Engineer: What is the target?

Analyst: An Enterococcus protein containing a PTS EIIB type-3 domain, possibly shown here as just one domain. The site is a largely hydrophobic patch of helices and neighbouring loops. All structures and outcomes here are model predictions, not measurements.

Engineer: The target sequence is: MKKTILLVCTTGLTTNILVAKMQKLIFANDLPLELIAVPATELEREFAQYHADALLLSPQVRYLRPVVEKLVQDQQIPYEVINMAAYGMMDEVRILNSACTLLE

The starting nanobody, numbered sequentially rather than by an antibody scheme, is: QVQLQESGGGLVQPGGSLRLSCAASGRTSSDAFFSWFRQAPGKEREFVAVALPGGGGTFYADSVQGRFTVSRDDAKNTVYLQMNSLKPEDTAVYYCAIYDPSRSGSSALYWGQGTQVTVSS

Structure prediction before any mutation:
Amino acid sequence: MKKTILLVCTTGLTTNILVAKMQKLIFANDLPLELIAVPATELEREFAQYHADALLLSPQVRYLRPVVEKLVQDQQIPYEVINMAAYGMMDEVRILNSACTLLE
Amino acid sequence: QVQLQESGGGLVQPGGSLRLSCAASGRTSSDAFFSWFRQAPGKEREFVAVALPGGGGTFYADSVQGRFTVSRDDAKNTVYLQMNSLKPEDTAVYYCAIYDPSRSGSSALYWGQGTQVTVSS
């Protein structure tokens, strides 16, 4: 069964490239993962719509941590803020490693 | 060019254990993913496990979680799959694969020739 990762982000070139790189890794390695990019303004609506197994927050949306904590507390869904250096370098390998660590 | 050779397959009774090895010849980057896949007769090839680069974690298919352990020895350019508590449904040809994101195009993914694992009483 696939695990679902929500990546909460702003829109922009860096974010779009990072998401595409991560999705390429998932596809190339046939990982049973689904990565869904969620704009910060849509977080609560999209969270209600998907069954997330983990959330990643881009550094630009770390201010949403209190909102995320309320959303996930009943189901104890893990989340973290993406490392700023990894995000800035678009280090898809490091960021995917972090997501996989959250999932177990 | 990277060439992969699996070894360690064989016949084992249910509940038994096997350890697969896959040695890579040629250069791989520090960002390479080492994975195991398997294909049972009449079925499509399926993901089993991946050892993430850079001391990252591991990830497993649900069907093998808790029974299989993937590991890598970067000094030997080798990936291992320790298979415990084997079941008849684990019977398949096991393939190792390397995906190197530092390479481009179709040259980024390499497959081994496969090793047979048969779990039968």

With that as our first template, would Phe33Trp + Phe34Val make the binder better?

Analyst: Probably not; it looks worse. Phe33 in CDR1 rests against target Leu25, Asn29, Val93 and Leu96, while Phe34 makes no steady contact. The mutant cannot be placed reliably, and neither swap can be singled out.

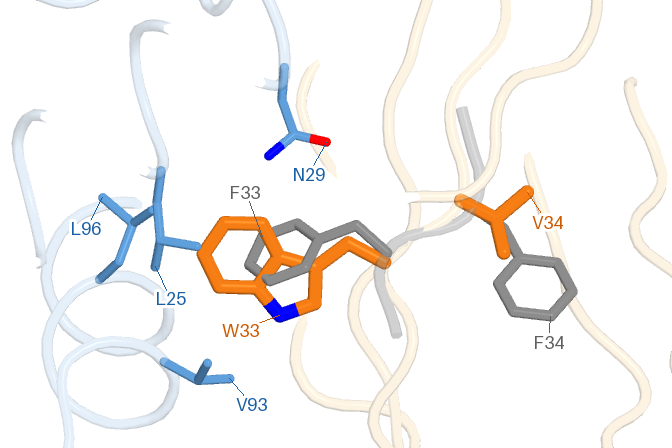
Phe33Trp + Phe34Val overlaid on the template's pose near target Leu25, Asn29, Val93 and Leu96, with old side chains gray, new ones orange and target residues blue. Here and below, any dashes link polar atoms that lie close in one sampled model; the description keeps to bonds found in a majority of the models.

Engineer: Would Leu52Pro help or hurt the interaction?

Analyst: Hurt, by prediction. Leu52 in CDR2 lies against target Asn97 and Cys100. With proline, which is shorter and constrains the backbone, the binding mode becomes uncertain.

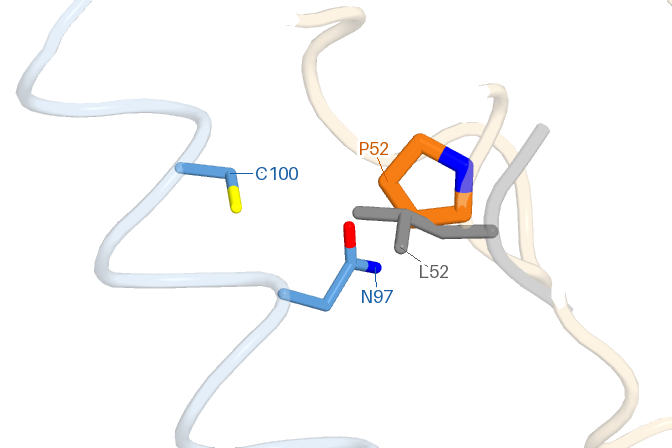
Leu52Pro beside target Asn97 and Cys100.

Engineer: Rate Phe33Leu as positive, negative or null for affinity.

Analyst: Negative in the predictions, with no dependable pose. Leucine is still hydrophobic, but may lack the broad face that spans target Leu25, Val93 and Leu96.

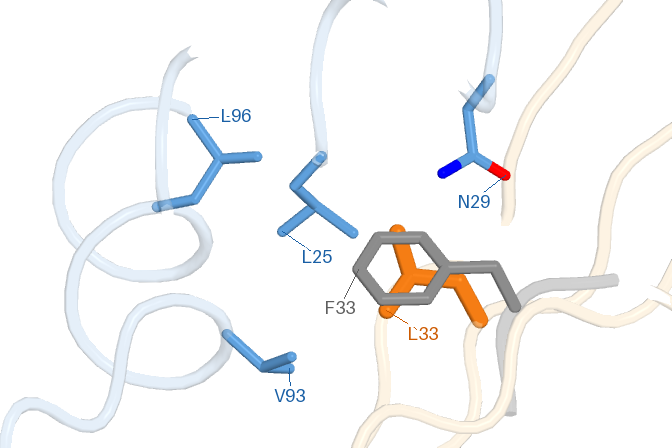
Phe33Leu among target Leu25, Asn29, Val93 and Leu96.

Engineer: Would Gly57Ala improve the binder?

Analyst: Probably, yes, and by a lot. Gly57 in CDR2 has no steady contact, whereas alanine grazes target Asn97 and Cys100. Framework Phe47 loses target Leu31 and Pro32, so contacts alone hardly explain the gain; alanine may steady a glycine-rich loop. This becomes the template.

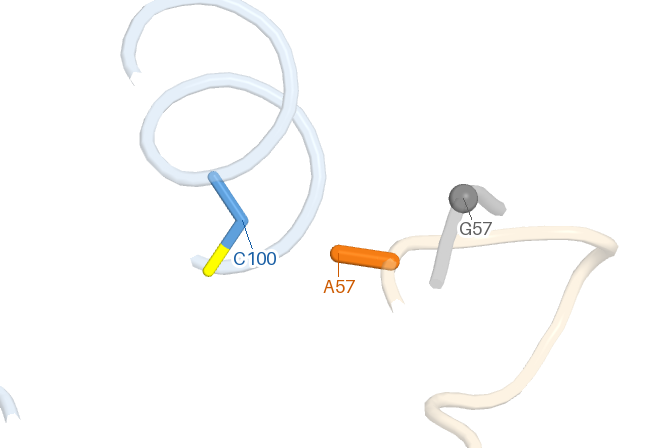
Gly57Ala beside target Cys100.

Engineer: Does Phe59Tyr + Tyr99Val help or hurt?

Analyst: It is predicted to hurt badly. Phe59 in CDR2 covers target Leu31, Pro32, Leu33 and Cys100, and Tyr99 in CDR3 meets target Leu25, Ala28 and Asn29. The mutant has no convincing pose. Either the added hydroxyl or the lost ring could be responsible.

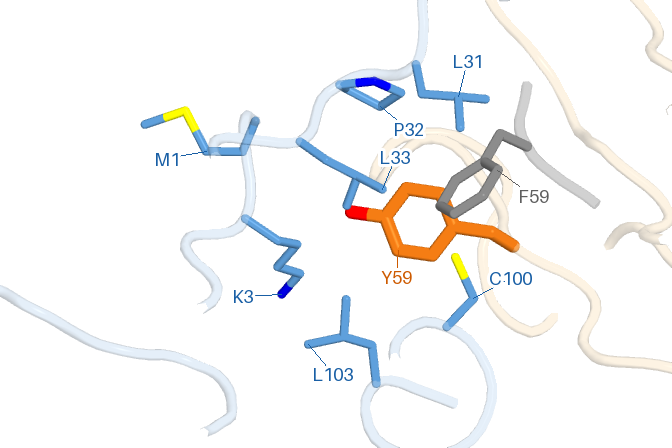
Phe59Tyr near target Leu31, Pro32, Leu33 and Cys100.

Engineer: How would you rate Leu52Gln?

Analyst: Strongly negative for predicted affinity. In this template Leu52 touches target Leu31, and with glutamine the placement is unreliable. A polar amide probably suits these greasy surroundings poorly.

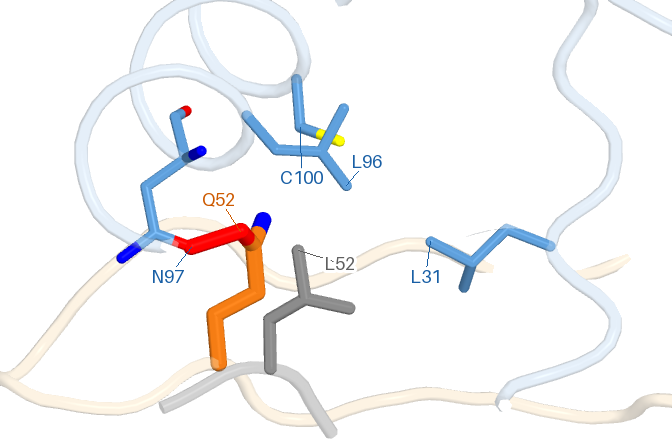
Leu52Gln near target Leu31, Leu96, Asn97 and Cys100.

Engineer: Would Leu109Tyr make it better?

Analyst: Probably not; it looks unchanged. Leu109 in CDR3 has no steady partner, and tyrosine just reaches target Ala28. Meanwhile the binder's Phe33, Phe37 and Val50 lose target Leu96, Asp30 and Leu31 respectively, and its Asp31 nears the like-charged target Asp91. We keep leucine.

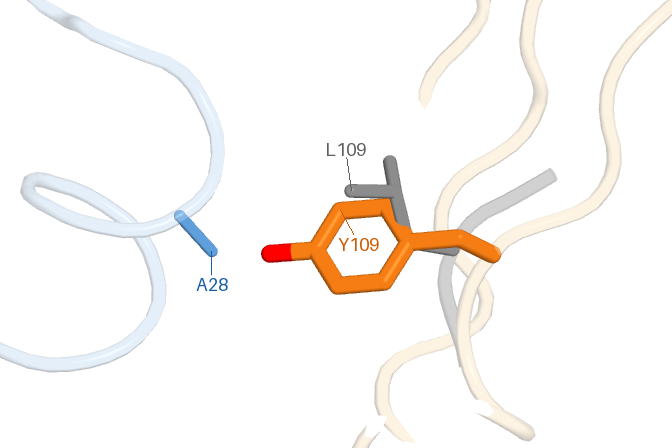
Leu109Tyr beside target Ala28.

Engineer: Would Phe33Ser help or hurt?

Analyst: Hurt, severely, in the model. The ring lies against target Leu25, Asn29 and Leu96 here. Small, polar serine presumably leaves that surface uncovered, and no clear pose emerges.

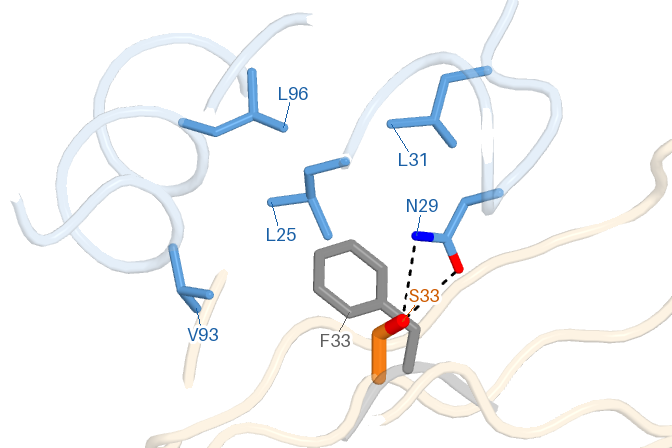
Phe33Ser among target Leu25, Asn29, Leu31, Val93 and Leu96.

Engineer: Rate Phe59Met + Tyr99Trp for affinity.

Analyst: Positive, by prediction. Met59 keeps target Pro32, Leu33 and Cys100 but releases Leu31. Trp99 keeps target Leu25 and Asn29, trading Ala28 for Val93. The binder's Phe47 regains target Leu31 and Pro32, and its Ala57 forms a backbone hydrogen bond to target Asn97, though its Pro101 leaves target Leu25. This mutant cannot tell us which swap helps, but both enter the template.

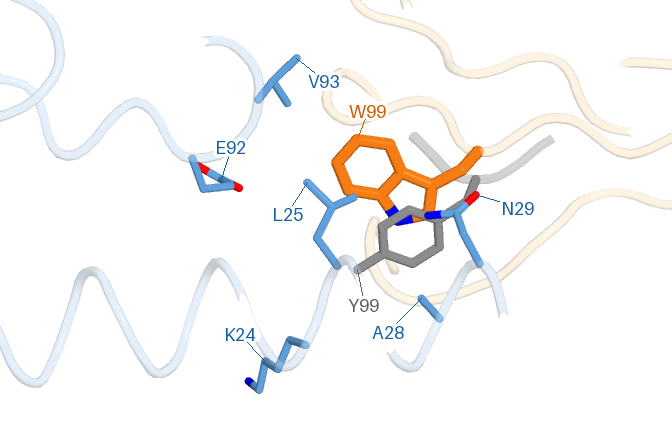
Tyr99Trp near target Leu25, Ala28, Asn29 and Val93.

Engineer: Would Leu109Asp make the binder better?

Analyst: Probably not; it looks far worse. Leu109 now brushes target Ala28 and Asn29. Aspartate loses both, although binder Ser104 gains a backbone hydrogen bond to target Lys24. Such light contacts hardly explain the drop; a charge may be unwelcome where leucine and tyrosine are tolerated.

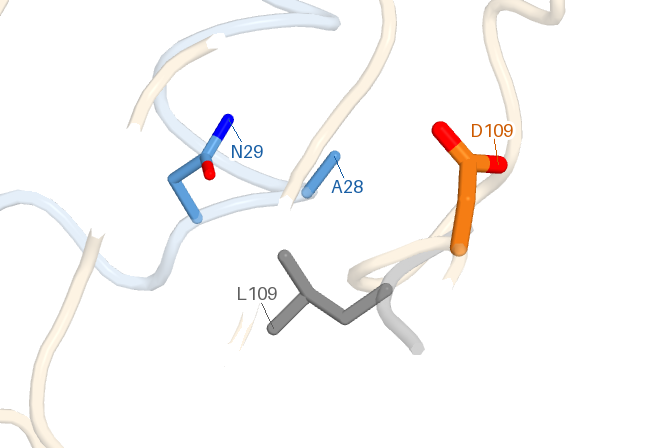
Leu109Asp beside target Ala28 and Asn29.

Engineer: Does Thr58Glu + Trp99Gln help or hurt?

Analyst: It is expected to hurt greatly. Thr58 in CDR2 has a backbone hydrogen bond to target Glu104, and Trp99 covers target Leu25, Asn29 and Val93. The mutant's position is unresolved. Repulsion between glutamates and loss of the ring are both plausible causes, and I cannot separate them.

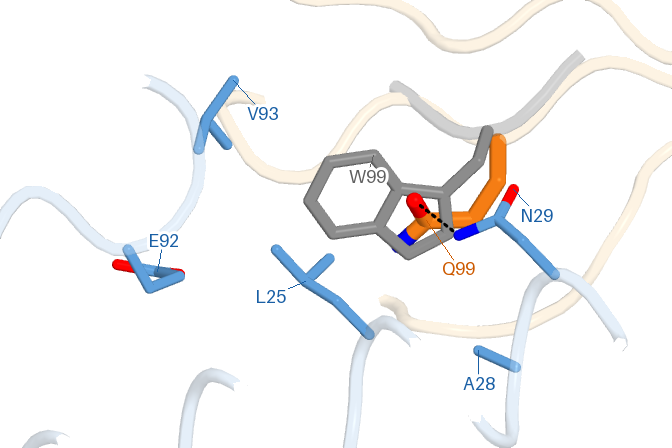
Trp99Gln near target Leu25, Ala28, Asn29 and Val93.

Engineer: What is your rating for Met59Tyr?

Analyst: Very negative in the predictions. Methionine nestles against target Pro32, Leu33 and Cys100, while tyrosine gives no trustworthy pose. Since phenylalanine was accommodated earlier, the hydroxyl may be the problem, through polarity or added length.

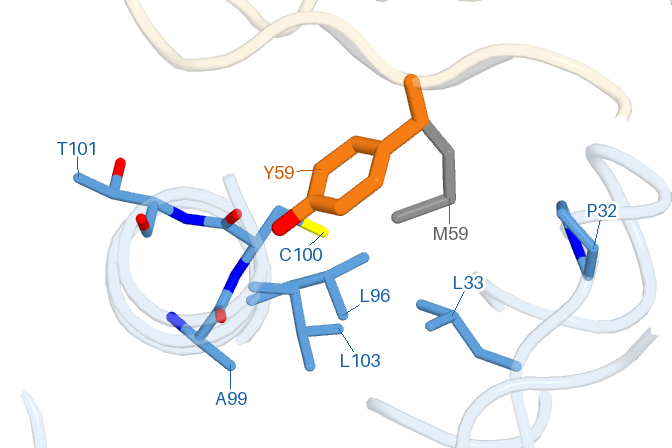
Met59Tyr overlaid on the template's pose near target Pro32, Leu33 and Cys100.

Engineer: Would Trp99Asn improve things?

Analyst: Probably not; it looks about the same. Asparagine gives up target Leu25 and Val93 but still touches target Asn29 and hydrogen-bonds to it. Binder Pro101 returns to target Leu25, while binder Phe47 loses target Asp30 and Leu31. The polar bond may offset the lost bulk, so a ring seems dispensable here. Trp99 stays.

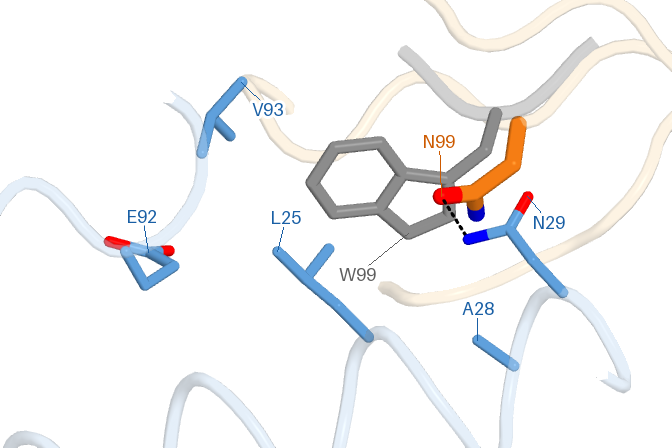
Trp99Asn near target Leu25, Ala28, Asn29 and Val93.

Engineer: Would Thr58His help or hurt?

Analyst: Hurt, and heavily, by prediction. The backbone hydrogen bond to target Glu104 survives, so the contacts do not explain the loss.

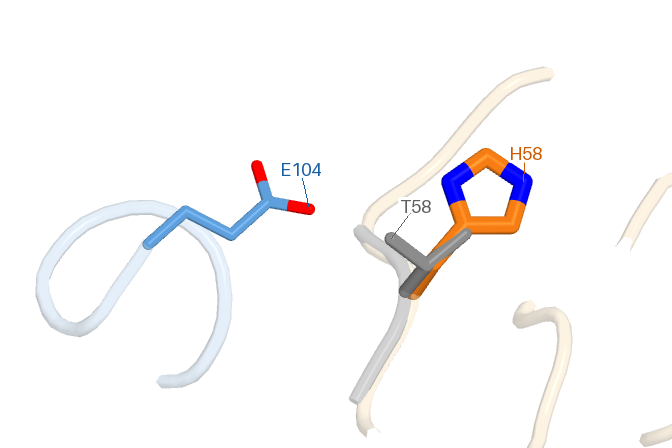
Thr58His beside target Glu104.

Engineer: Rate Met59His for affinity.

Analyst: Strongly negative, as modelled, with no settled pose. Like tyrosine, histidine brings a rigid ring with polar atoms to where methionine meets target Pro32, Leu33 and Cys100. That patch appears to prefer a nonpolar partner.

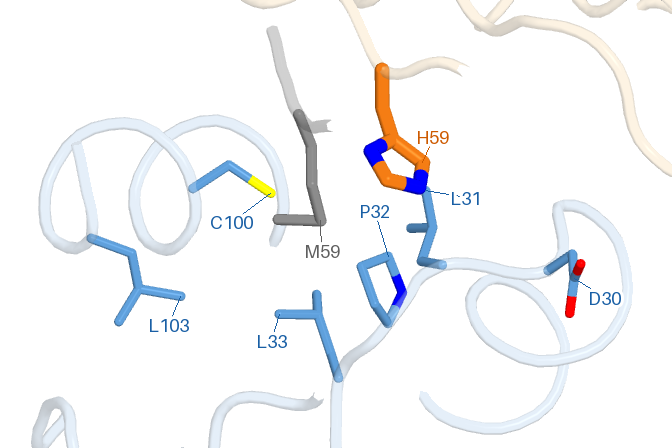
Met59His near target Leu31, Pro32, Leu33 and Cys100.

Engineer: Would Thr58Arg make the binder better?

Analyst: Probably not; it looks unchanged. The backbone bond to target Glu104 persists, and no salt bridge appears despite the opposite charges. Threonine stays.

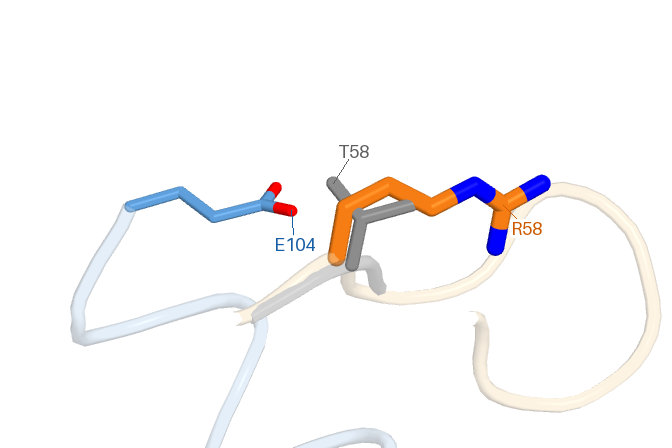
Thr58Arg beside target Glu104.

Engineer: Does Asp31Phe help or hurt?

Analyst: The prediction is that it hurts a great deal. Asp31 in CDR1 only skims target Val93, yet the mutant cannot be placed with confidence. That faint contact offers little explanation; the loop may need a small or polar residue.

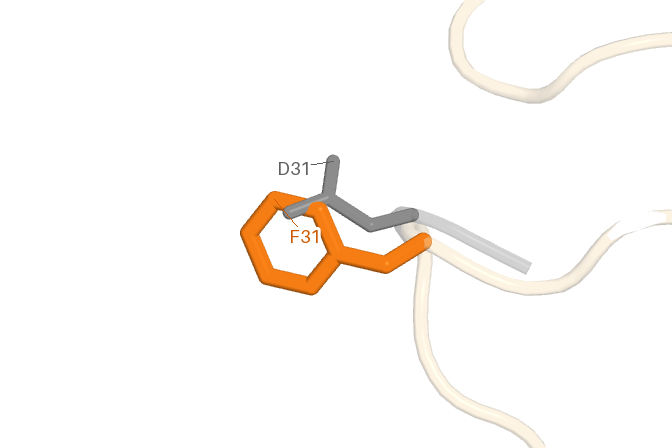
Asp31Phe, with no target residue close enough to be drawn.

Engineer: How does Phe33Trp rate on its own?

Analyst: Strongly negative for computed affinity, and the pose is again uncertain. Tryptophan may be too large for the space among target Leu25, Asn29, Val93 and Leu96. With leucine and serine also faring worse, this suggests a close fit to phenylalanine's shape.

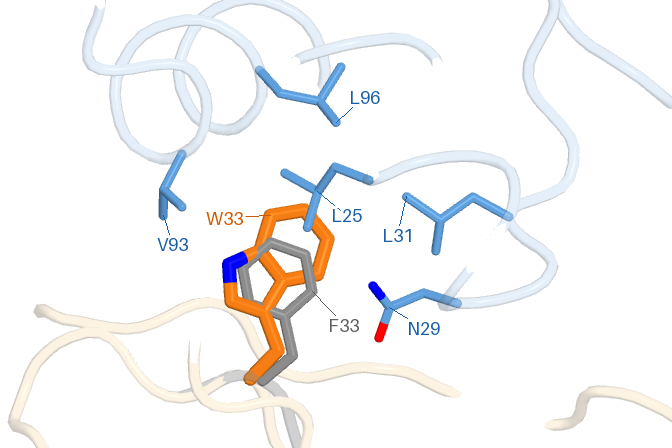
Phe33Trp among target Leu25, Asn29, Leu31, Val93 and Leu96.

Engineer: Would Trp99Tyr make the binder better?

Analyst: Probably, yes. Tyrosine keeps target Leu25 and Asn29 and trades Val93 back for Ala28. Binder Pro101 regains target Leu25, and binder Leu52 picks up target Leu96; the smaller ring may let its neighbours settle. This becomes the template. Restoring Tyr99 also points to Phe59Met as the helpful half of the earlier pair.

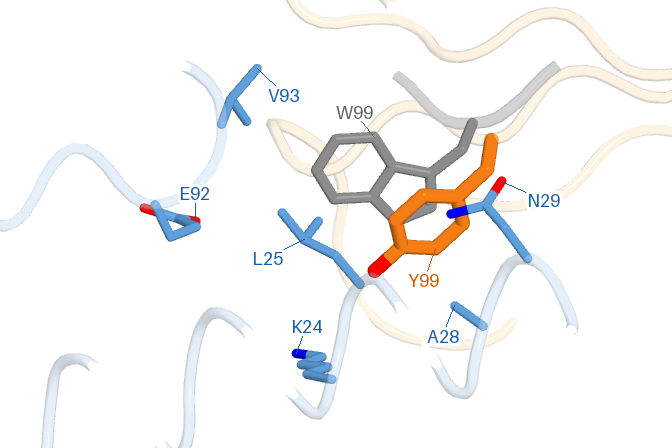
Trp99Tyr near target Leu25, Ala28, Asn29 and Val93.

Engineer: Which design is best overall?

Analyst: That one, which differs from the start by Gly57Ala + Phe59Met. It is predicted to be far better, with a confidently modelled interface. Its sequence is: QVQLQESGGGLVQPGGSLRLSCAASGRTSSDAFFSWFRQAPGKEREFVAVALPGGGATMYADSVQGRFTVSRDDAKNTVYLQMNSLKPEDTAVYYCAIYDPSRSGSSALYWGQGTQVTVSS

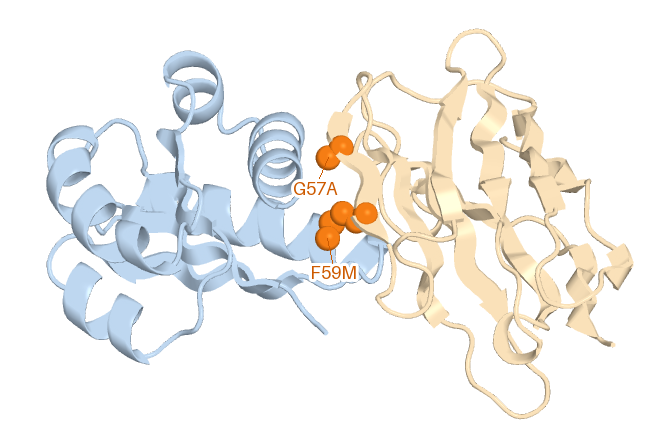
The final complex, with the target pale blue, the binder pale orange and the side chains that differ from the start as orange spheres.

Engineer: So what does this target want from a binder?

Analyst: The predictions favor a closely fitted hydrophobic core: phenylalanine at binder position 33 against target Leu25, Val93 and Leu96, leucine at 52 against target Leu96, Asn97 and Cys100, and flexible, nonpolar methionine at 59 against target Pro32, Leu33 and Cys100. They prefer alanine to glycine at 57, and tyrosine to tryptophan at 99, beside target Leu25, Ala28 and Asn29.

Around that core, the binder's Phe37, Phe47 and Val50 cover the target loop from Asp30 to Pro32, though no swap tests them. Backbone hydrogen bonds link binder Pro53 and Ala57 to target Asn97, and binder Thr58 to target Glu104.

On the binder, the predictions argue against resizing Phe33, proline or glutamine at 52, polar rings at 59, histidine at 58, phenylalanine at 31 and aspartate at 109.